The target is a YbaB/EbfC family nucleoid-associated protein from Microbacterium.

Target sequence: MPMTLETDTLAALEAARTRVREQTERARTAARDAARMSEDVRTLTRTAHSPGGEVSVTAQASGVVEGVELSPRAREWDVAALSRLLTDTIREAQRSASYAAVERMTDSLGDGSPLVADIRDRVAAQYGTDPRTELR

Starting nanobody, numbered sequentially along the chain: EVQLVESGGGLVQPGGSLRLSCAASDYTDNLYTAGWYRQAPGKGREFVAAISSFGSTRYADSVKGRFTISRDNSKNTVYLQMNSLRAEDTAVYYCAAKPYTNRDTVYWGQGTQVTVSS

Predicted structure:
């Protein structure tokens, strides 16, 4: 079917404009999903309990401590020892929340995602070595 | 002061299993860190495994996959499950711990003999 050069050019231009529009909309959707994901993982919380139940700490994956609760058994502890236990319980809550955030991102983005791998590596670097397993 | 008492050592054939126990006899709701070292004849004392109050663990490369450290905080007791034992695991095994009341000091048990012999 013969078409004019002008008609062929206009059709090609319209097809290119449609492709750009579709790519732009996919990028906007991905950006909104990433922003929602970032907020979801930042506000994830976990509660850690000391082994004897003396201390409970709730922390966000961001590191924000939302709360600390002490039971009456905490009164039985030497203050310096209780301070160390509280510090350990805070770290445990933060660690637990951080790994929960990685799990949430893995579920949403897939285990093969480069973003998930990068965040997993960062969390492992921060929490992978526990100084509480050092004897000497 | 923390006193540590090991038990569970003995003679076992290669490929066998033993479970060591370490009880803190007169003290405390929690140990900050607890673990096991071993010393073979003519060698220095070497790290085997450690566990935190929250259950985090660390192992020497030579025992990974064969040994499992665990603890029961209600009994203030630490365990070492040793599977797939080899002749080179023959040693005196020492319990070591740091309590929350003095985490700068390592307390040691008296040791328990493990012998792996065909």
């Amino acid at each position: 079917m013969p078409m004019t050069l002008e008609t062929d050019t206009l059709a090609a231009l319209e097809a290119a404009r449609t492709r750009v529009r579709e790519q732009t909309e996919r990028a906007r959707t991905a950006a909104r999903d990433a922003a929602r994901m970032s907020e979801d993982v930042r506000t994830l919380t976990r509660t850690a309990h000391s082994p004897g139940g003396e201390v409970s700490v709730t922390a966000q994956a961001s590191g924000v401590v939302e709360g600390v609760e002490l039971s009456p058994r905490a009164r039985e502890w030497d203050v310096a020892a209780l301070s160390r236990l509280l510090t350990d319980t805070i770290r445990e809550a933060q660690r637990s929340a951080s790994y929960a955030a990685v799990e949430r991102m893995t579920d949403s983005l897939g285990d093969g995602s480069p973003l998930v791998a990068d965040i997993r590596d960062r969390v492992a670097a921060q929490y992978g070595t526990d100084p509480r397993t050092e004897l000497r | 002061e923390v006193q540590l008492v090991e038990s569970g050592g003995g003679l076992v054939q290669p490929g066998g299993s033993l479970r060591l126990s370490c009880a803190a006899s007169d003290y405390t709701d929690n140990l900050y860190t607890a673990g096991w070292y071993r010393q073979a004849p003519g060698k220095g004392r070497e790290f085997v495994a450690a566990i935190s109050s929250f259950g985090s663990t660390r192992y020497a490369d030579s025992v990974k996959g064969r040994f499992t450290i665990s603890r029961d905080n209600s009994k203030n007791t630490v365990y070492l499950q040793m599977n797939s034992l080899r002749a080179e695991d023959t040693a005196v095994y020492y319990c070591a711990a740091k309590p929350y009341t003095n985490r700068d000091t390592v307390y040691w048990g008296q040791g328990t003999q493990v012998t792996v012999s065909s």

All structures here come from modelling, and every effect on binding is predicted from those interfaces rather than measured.

The first mutant, F54L in CDR2, is expected to reduce affinity sharply. In the starting design, the first template, F54 lies against target S50, P51, D88, T89, E92 and R132. With leucine, no reliable complex emerges, which suggests that this patch needs a broad, flat ring.

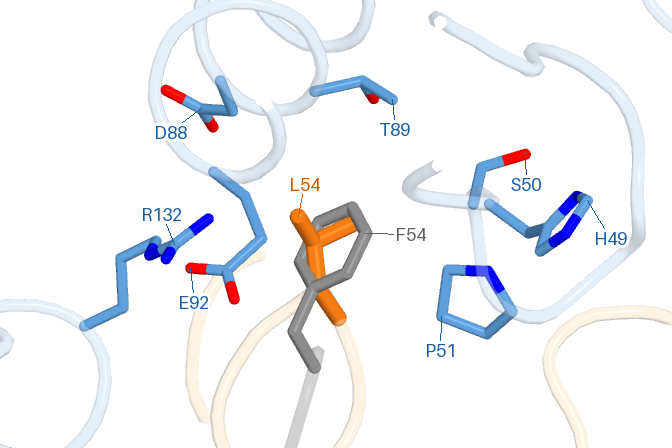
F54L near target P51, D88, T89 and E92, with the old side chain gray, the new one orange and target residues blue. These views use one predicted model apiece and draw its polar contacts as dashes; a bond that most other predictions lack is treated as absent in the text.

S53Y, next door, is expected to enhance affinity. Serine only grazes target P51, whereas tyrosine rests on both P51 and L85, plausibly burying more nonpolar surface. The binder also shifts: its Y32 leaves target D88 and R132, and its T33 trades a backbone hydrogen bond at R132 for contacts with P131 and E134. This mutant becomes the template.

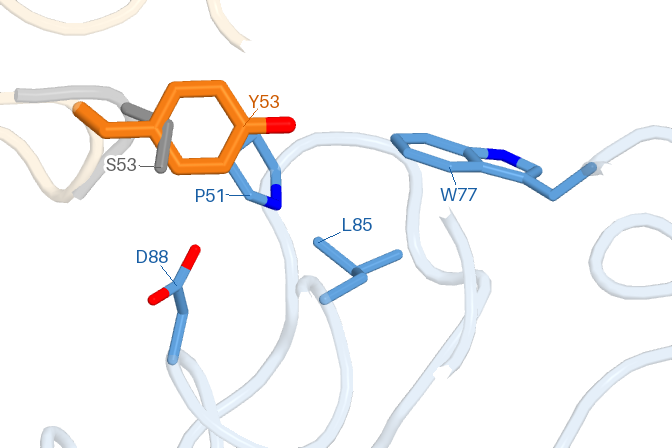
S53Y with target P51, W77, L85 and D88.

With T101S in CDR3, predicted affinity is essentially unchanged. Either side chain just brushes target R84, so the methyl group seems dispensable. The template keeps T101.

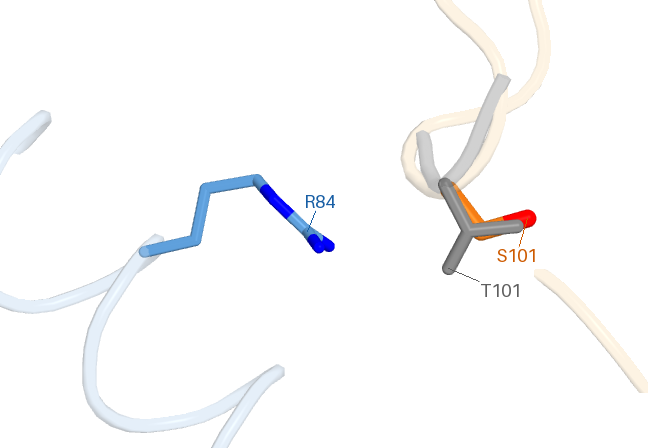
T101S beside target R84.

T33K+A50V is expected to reduce affinity greatly. In the template, CDR1 residue T33 meets target P131, E134 and L135, and CDR2 residue A50 also touches P131. The mutant has no dependable pose. Two larger side chains may crowd the proline, though neither can be blamed individually.

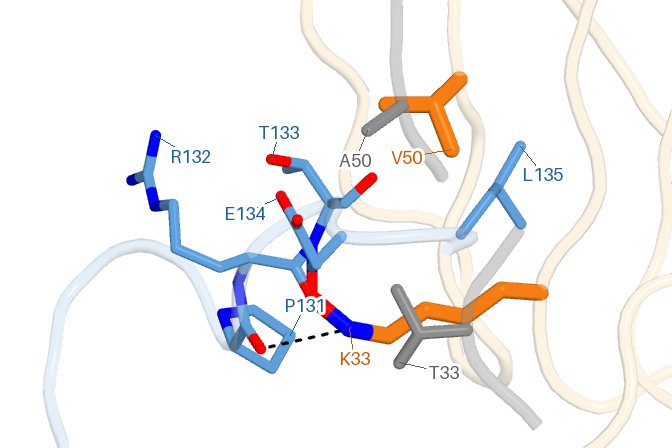
T33K+A50V with target P131, E134 and L135.

For A50P, the expectation is reduced affinity. Proline still touches target P131 and binder Y37 gains L135, but binder Y100 loses target L85 and binder R103 loses R84. Proline lacks a backbone NH and may distort the strand leading into CDR2. Alanine stays.

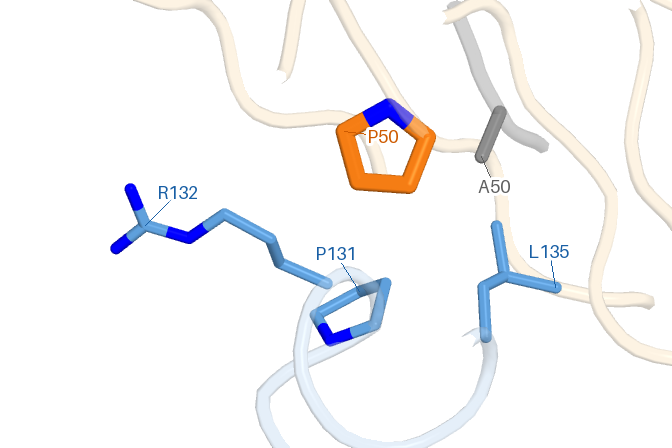
A50P with target P131, R132 and L135.

D29S in CDR1 is expected to enhance affinity. Neither residue holds a lasting contact with the target, so the effect is probably indirect, perhaps through loop shape or the removal of a negative charge. Binder Y32 gains packing and a hydrogen bond with target E134, and binder F54 picks up target S50, while CDR3 loses contacts with L85 and L135. S29 joins the template.

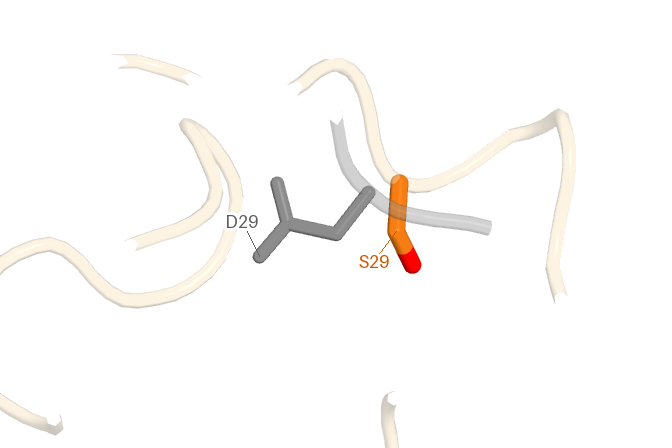
D29S, with no target residue near enough to be drawn.

The reversion Y53S is expected to reduce affinity. Packing on target P51 and L85 gives way to glancing contacts, and binder Y32 and T33 move back toward target R132. This supports the idea that the tyrosine both adds contact and sets the pose, and it is retained.

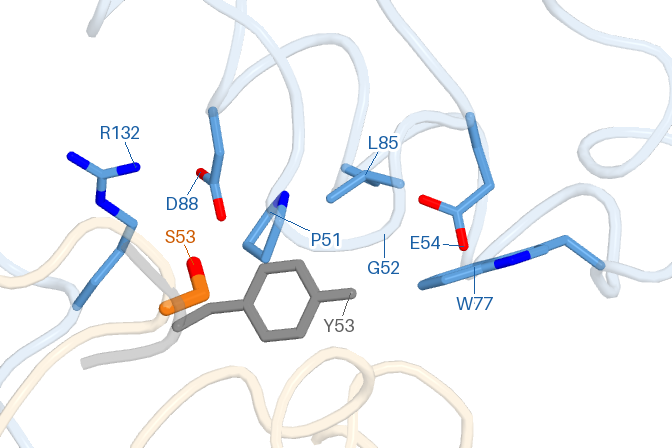
Y53S with target P51, L85, D88 and R132.

T33V+S52N is expected to enhance affinity. Valine keeps threonine's packing on target P131, E134 and L135, although binder positions 32 and 33 both lose side-chain hydrogen bonding with E134. In CDR2, N52 remains peripheral, like the serine before it. A methyl in place of a hydroxyl may suit the proline and leucine, but this mutant cannot separate the two mutations. Both enter the template.

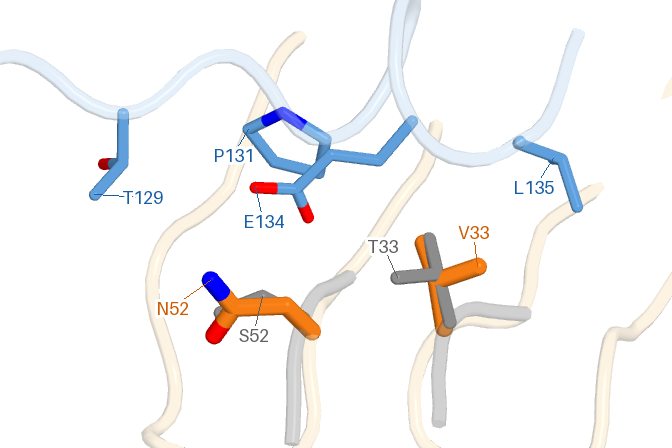
T33V+S52N with target T129, P131, E134 and L135.

Under V33T+Y53S, affinity is expected to fall steeply. T33 hydrogen-bonds to the backbone of target R132 and keeps L135, but lacks valine's packing on P131 and E134. S53 keeps only target P51, and binder F54 and R58 shed contacts too. The drop exceeds that for Y53S alone, hinting that valine helps, although the templates differ. V33 and Y53 remain.

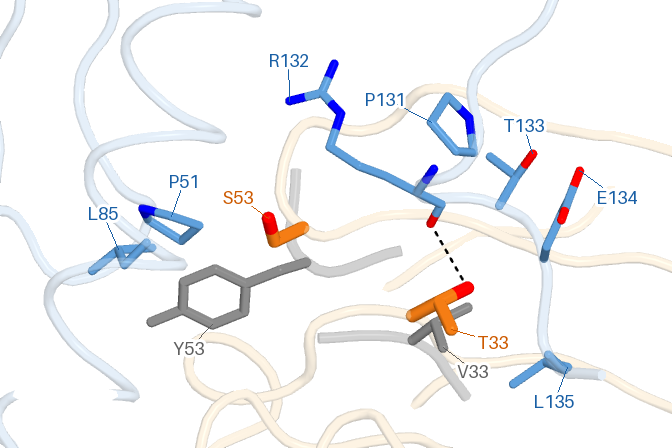
V33T+Y53S with target P51, L85, P131, R132 and L135.

N30F+R58Y is expected to reduce affinity. In CDR1, phenylalanine lies on target W77 just as asparagine does. In CDR2, tyrosine still covers target P131 and R132, but loses arginine's salt bridge to D130 and hydrogen bond to the T129 backbone. Losing all polar contact there may matter, though F30 could also contribute. Neither is kept.

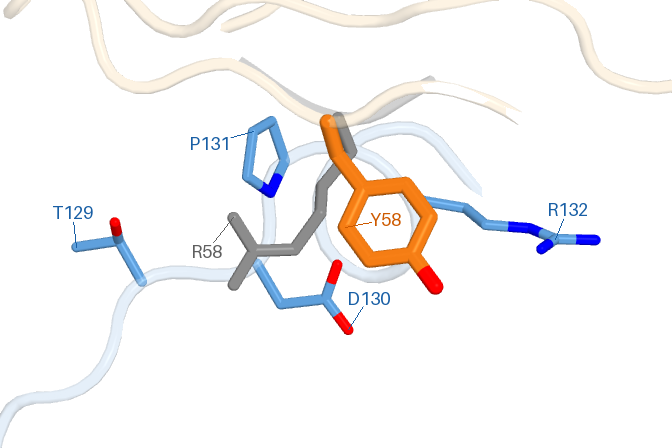
R58Y with target T129, D130, P131 and R132.

For N30L+V106Q, a large reduction in affinity is expected. L30 stays on target W77. In CDR3, Q106 replaces a marginal contact with packing on target L135 and a hydrogen bond to the R136 backbone, but binder A96 and K98 lose L135, and K98 loses its own bond to R136. Glutamine may displace better partners, though its effect is not isolated. The pair is dropped.

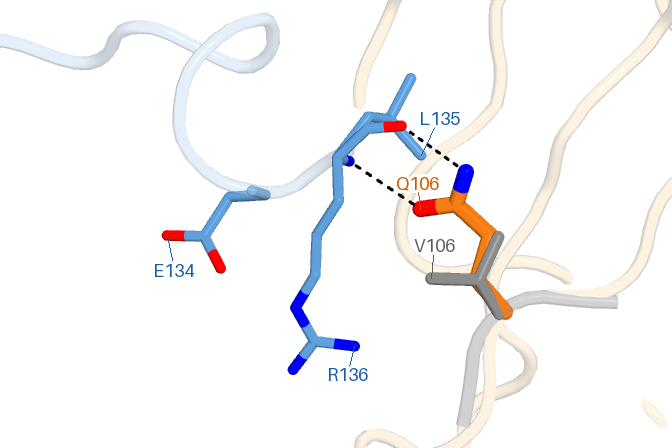
V106Q with target E134, L135 and R136.

A97I in CDR3 is expected to reduce affinity markedly. Both residues scarcely reach target L135, so local contacts do not explain the loss. Elsewhere, binder N30 leaves target W77 and binder F54 leaves P51 and L85, while CDR2 gains hydrogen bonds to E92. The extra bulk may reshape the binder, and A97 stays.

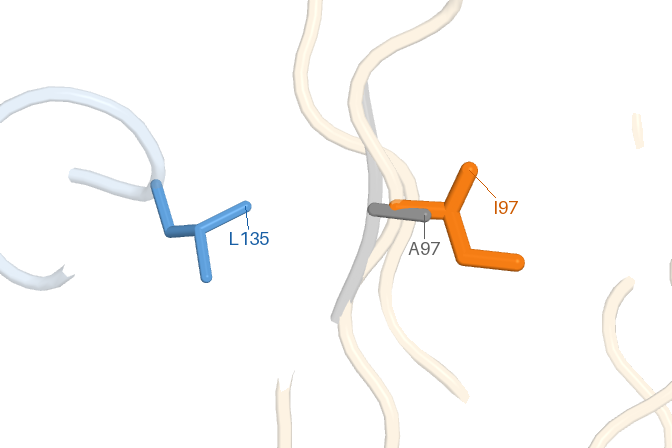
A97I near target L135, with the old binder overlaid on the new pose.

R58S is expected to leave affinity about the same. The salt bridge to target D130 disappears, but serine hydrogen-bonds to D130 and the R132 backbone, and binder N52 settles onto target P131. The charge thus appears replaceable by other polar contacts. The template retains R58.

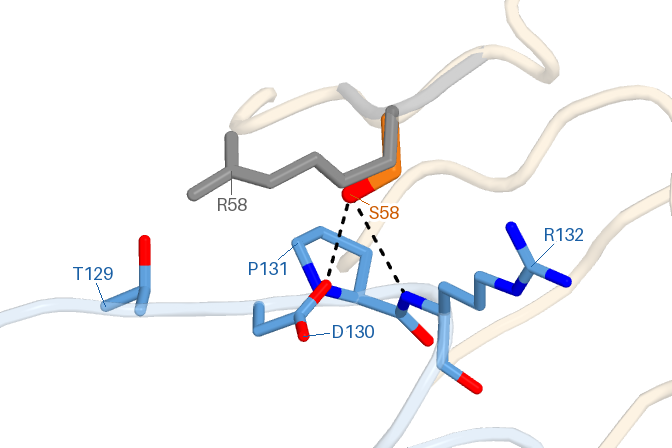
R58S with target T129, D130, P131 and R132.

I51N in CDR2 makes no appreciable difference to expected affinity. Both side chains are only at the edge of target P131, so the interface probably senses little of the change. I51 is kept.

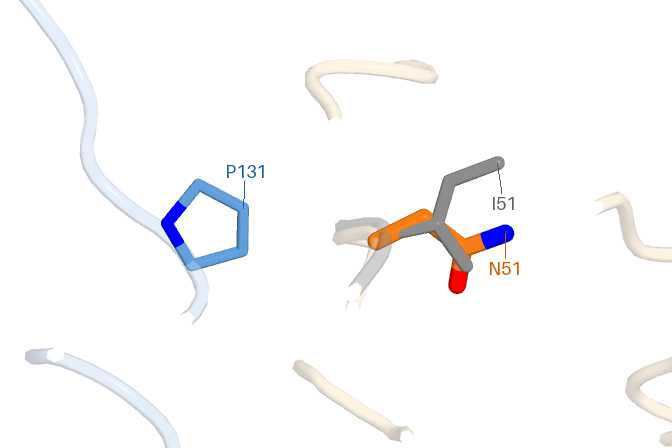
I51N beside target P131.

With F54R, affinity is expected to drop severely. The template's ring spans target S50, P51, L85, D88, T89 and E92, and the mutant yields no trustworthy pose. Despite the acidic neighbors, a flexible positive side chain apparently substitutes no better than leucine. F54 stays.

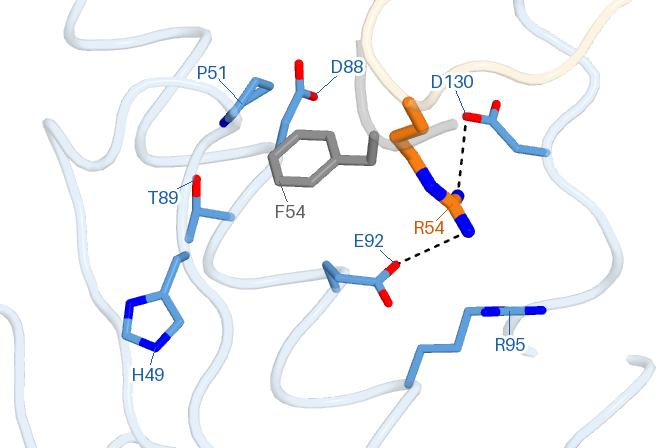
F54R with target P51, D88, T89 and E92.

Y100G in CDR3 is expected to reduce affinity heavily. Tyrosine lies across target W77, A81, R84, L85 and D88, bonding to D88 and, through its own backbone, to R84. Glycine holds none of these, and binder T101 loses its bond to R84 as well. Lost surface and a looser loop probably both count, and Y100 remains.

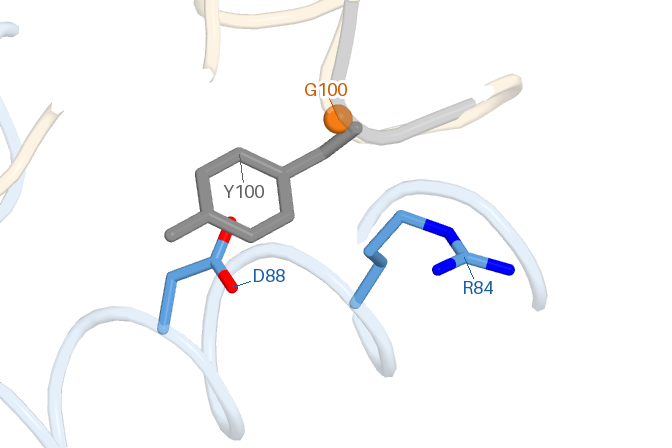
Y100G with target R84 and D88, the old binder overlaid on the new pose.

K98F+Y100R, both in CDR3, is expected to bring a major loss of affinity. No credible complex is modelled. Phenylalanine cannot reproduce lysine's hydrogen bonds to the backbone of target E134 and R136, and arginine replaces the tyrosine ring with a positive charge near target R84. Either could be responsible, and neither is adopted.

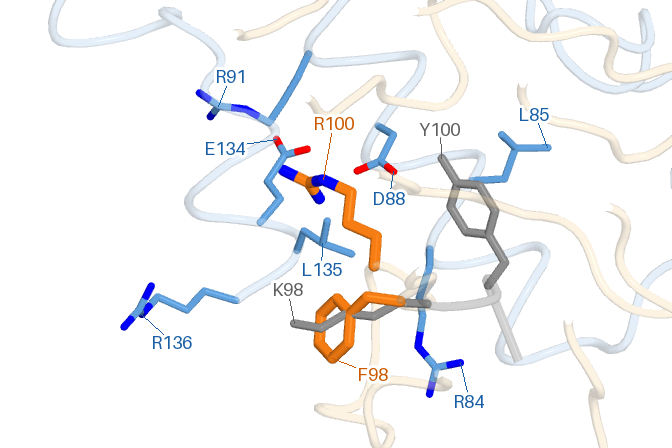
K98F+Y100R with target R84, D88, E134 and R136, the mutant overlaid on the template's pose.

N30R+R58S leaves expected affinity roughly level. R30 keeps target W77 and forms salt bridges to E54 and E76, but also approaches the like charge of R73. S58 repeats its earlier contacts. Since R58S alone is neutral, the new salt bridges seem to bring no net benefit, and the template stands.

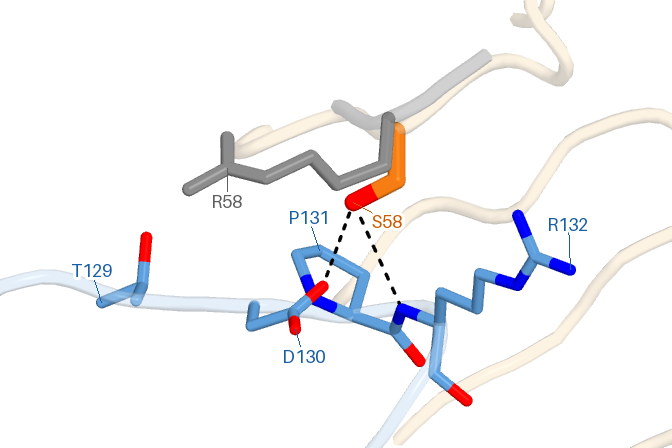
R58S with target T129, D130, P131 and R132.

The best design carries D29S+T33V+S52N+S53Y. Its interface is modelled with confidence, and it is expected to bind much more strongly than the starting nanobody.

Final sequence: EVQLVESGGGLVQPGGSLRLSCAASDYTSNLYVAGWYRQAPGKGREFVAAINYFGSTRYADSVKGRFTISRDNSKNTVYLQMNSLRAEDTAVYYCAAKPYTNRDTVYWGQGTQVTVSS

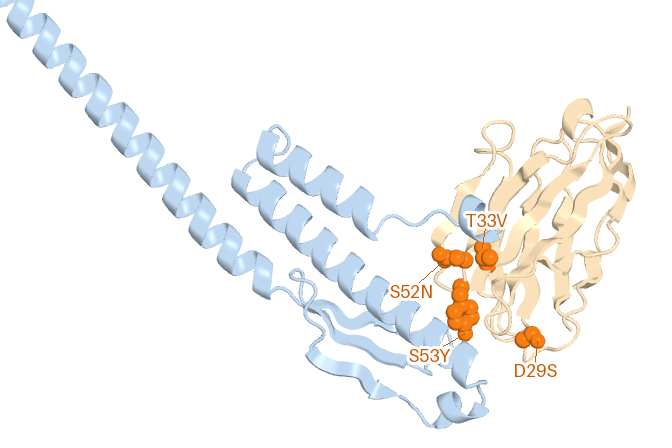
The final complex, with the target pale blue, the binder pale orange and the side chains changed from the start as orange spheres.

Against this target, the predictions favor aromatic rings at three binder positions: Y53 on target P51 and L85, F54 between the P51 loop and the helix bearing D88 to E92, and Y100 across W77, R84, L85 and D88. Along the target's tail, from T129 to R136, they favor compact nonpolar side chains at binder positions 33 and 50, with K98 bonding to the target backbone and a polar partner for D130, arginine or serine, at position 58. Serine is preferred to aspartate at binder position 29, while N52 is supported only together with V33.

The predictions argue against shrinking the rings or exchanging them for arginine, against proline at binder position 50, and against bulk at 97. Hydrophobic residues at binder position 30, glutamine at 106 and the enlargement of 33 and 50 also fare poorly, though only as paired mutations. Extra salt bridges and conservative changes at the rim offer little predicted gain.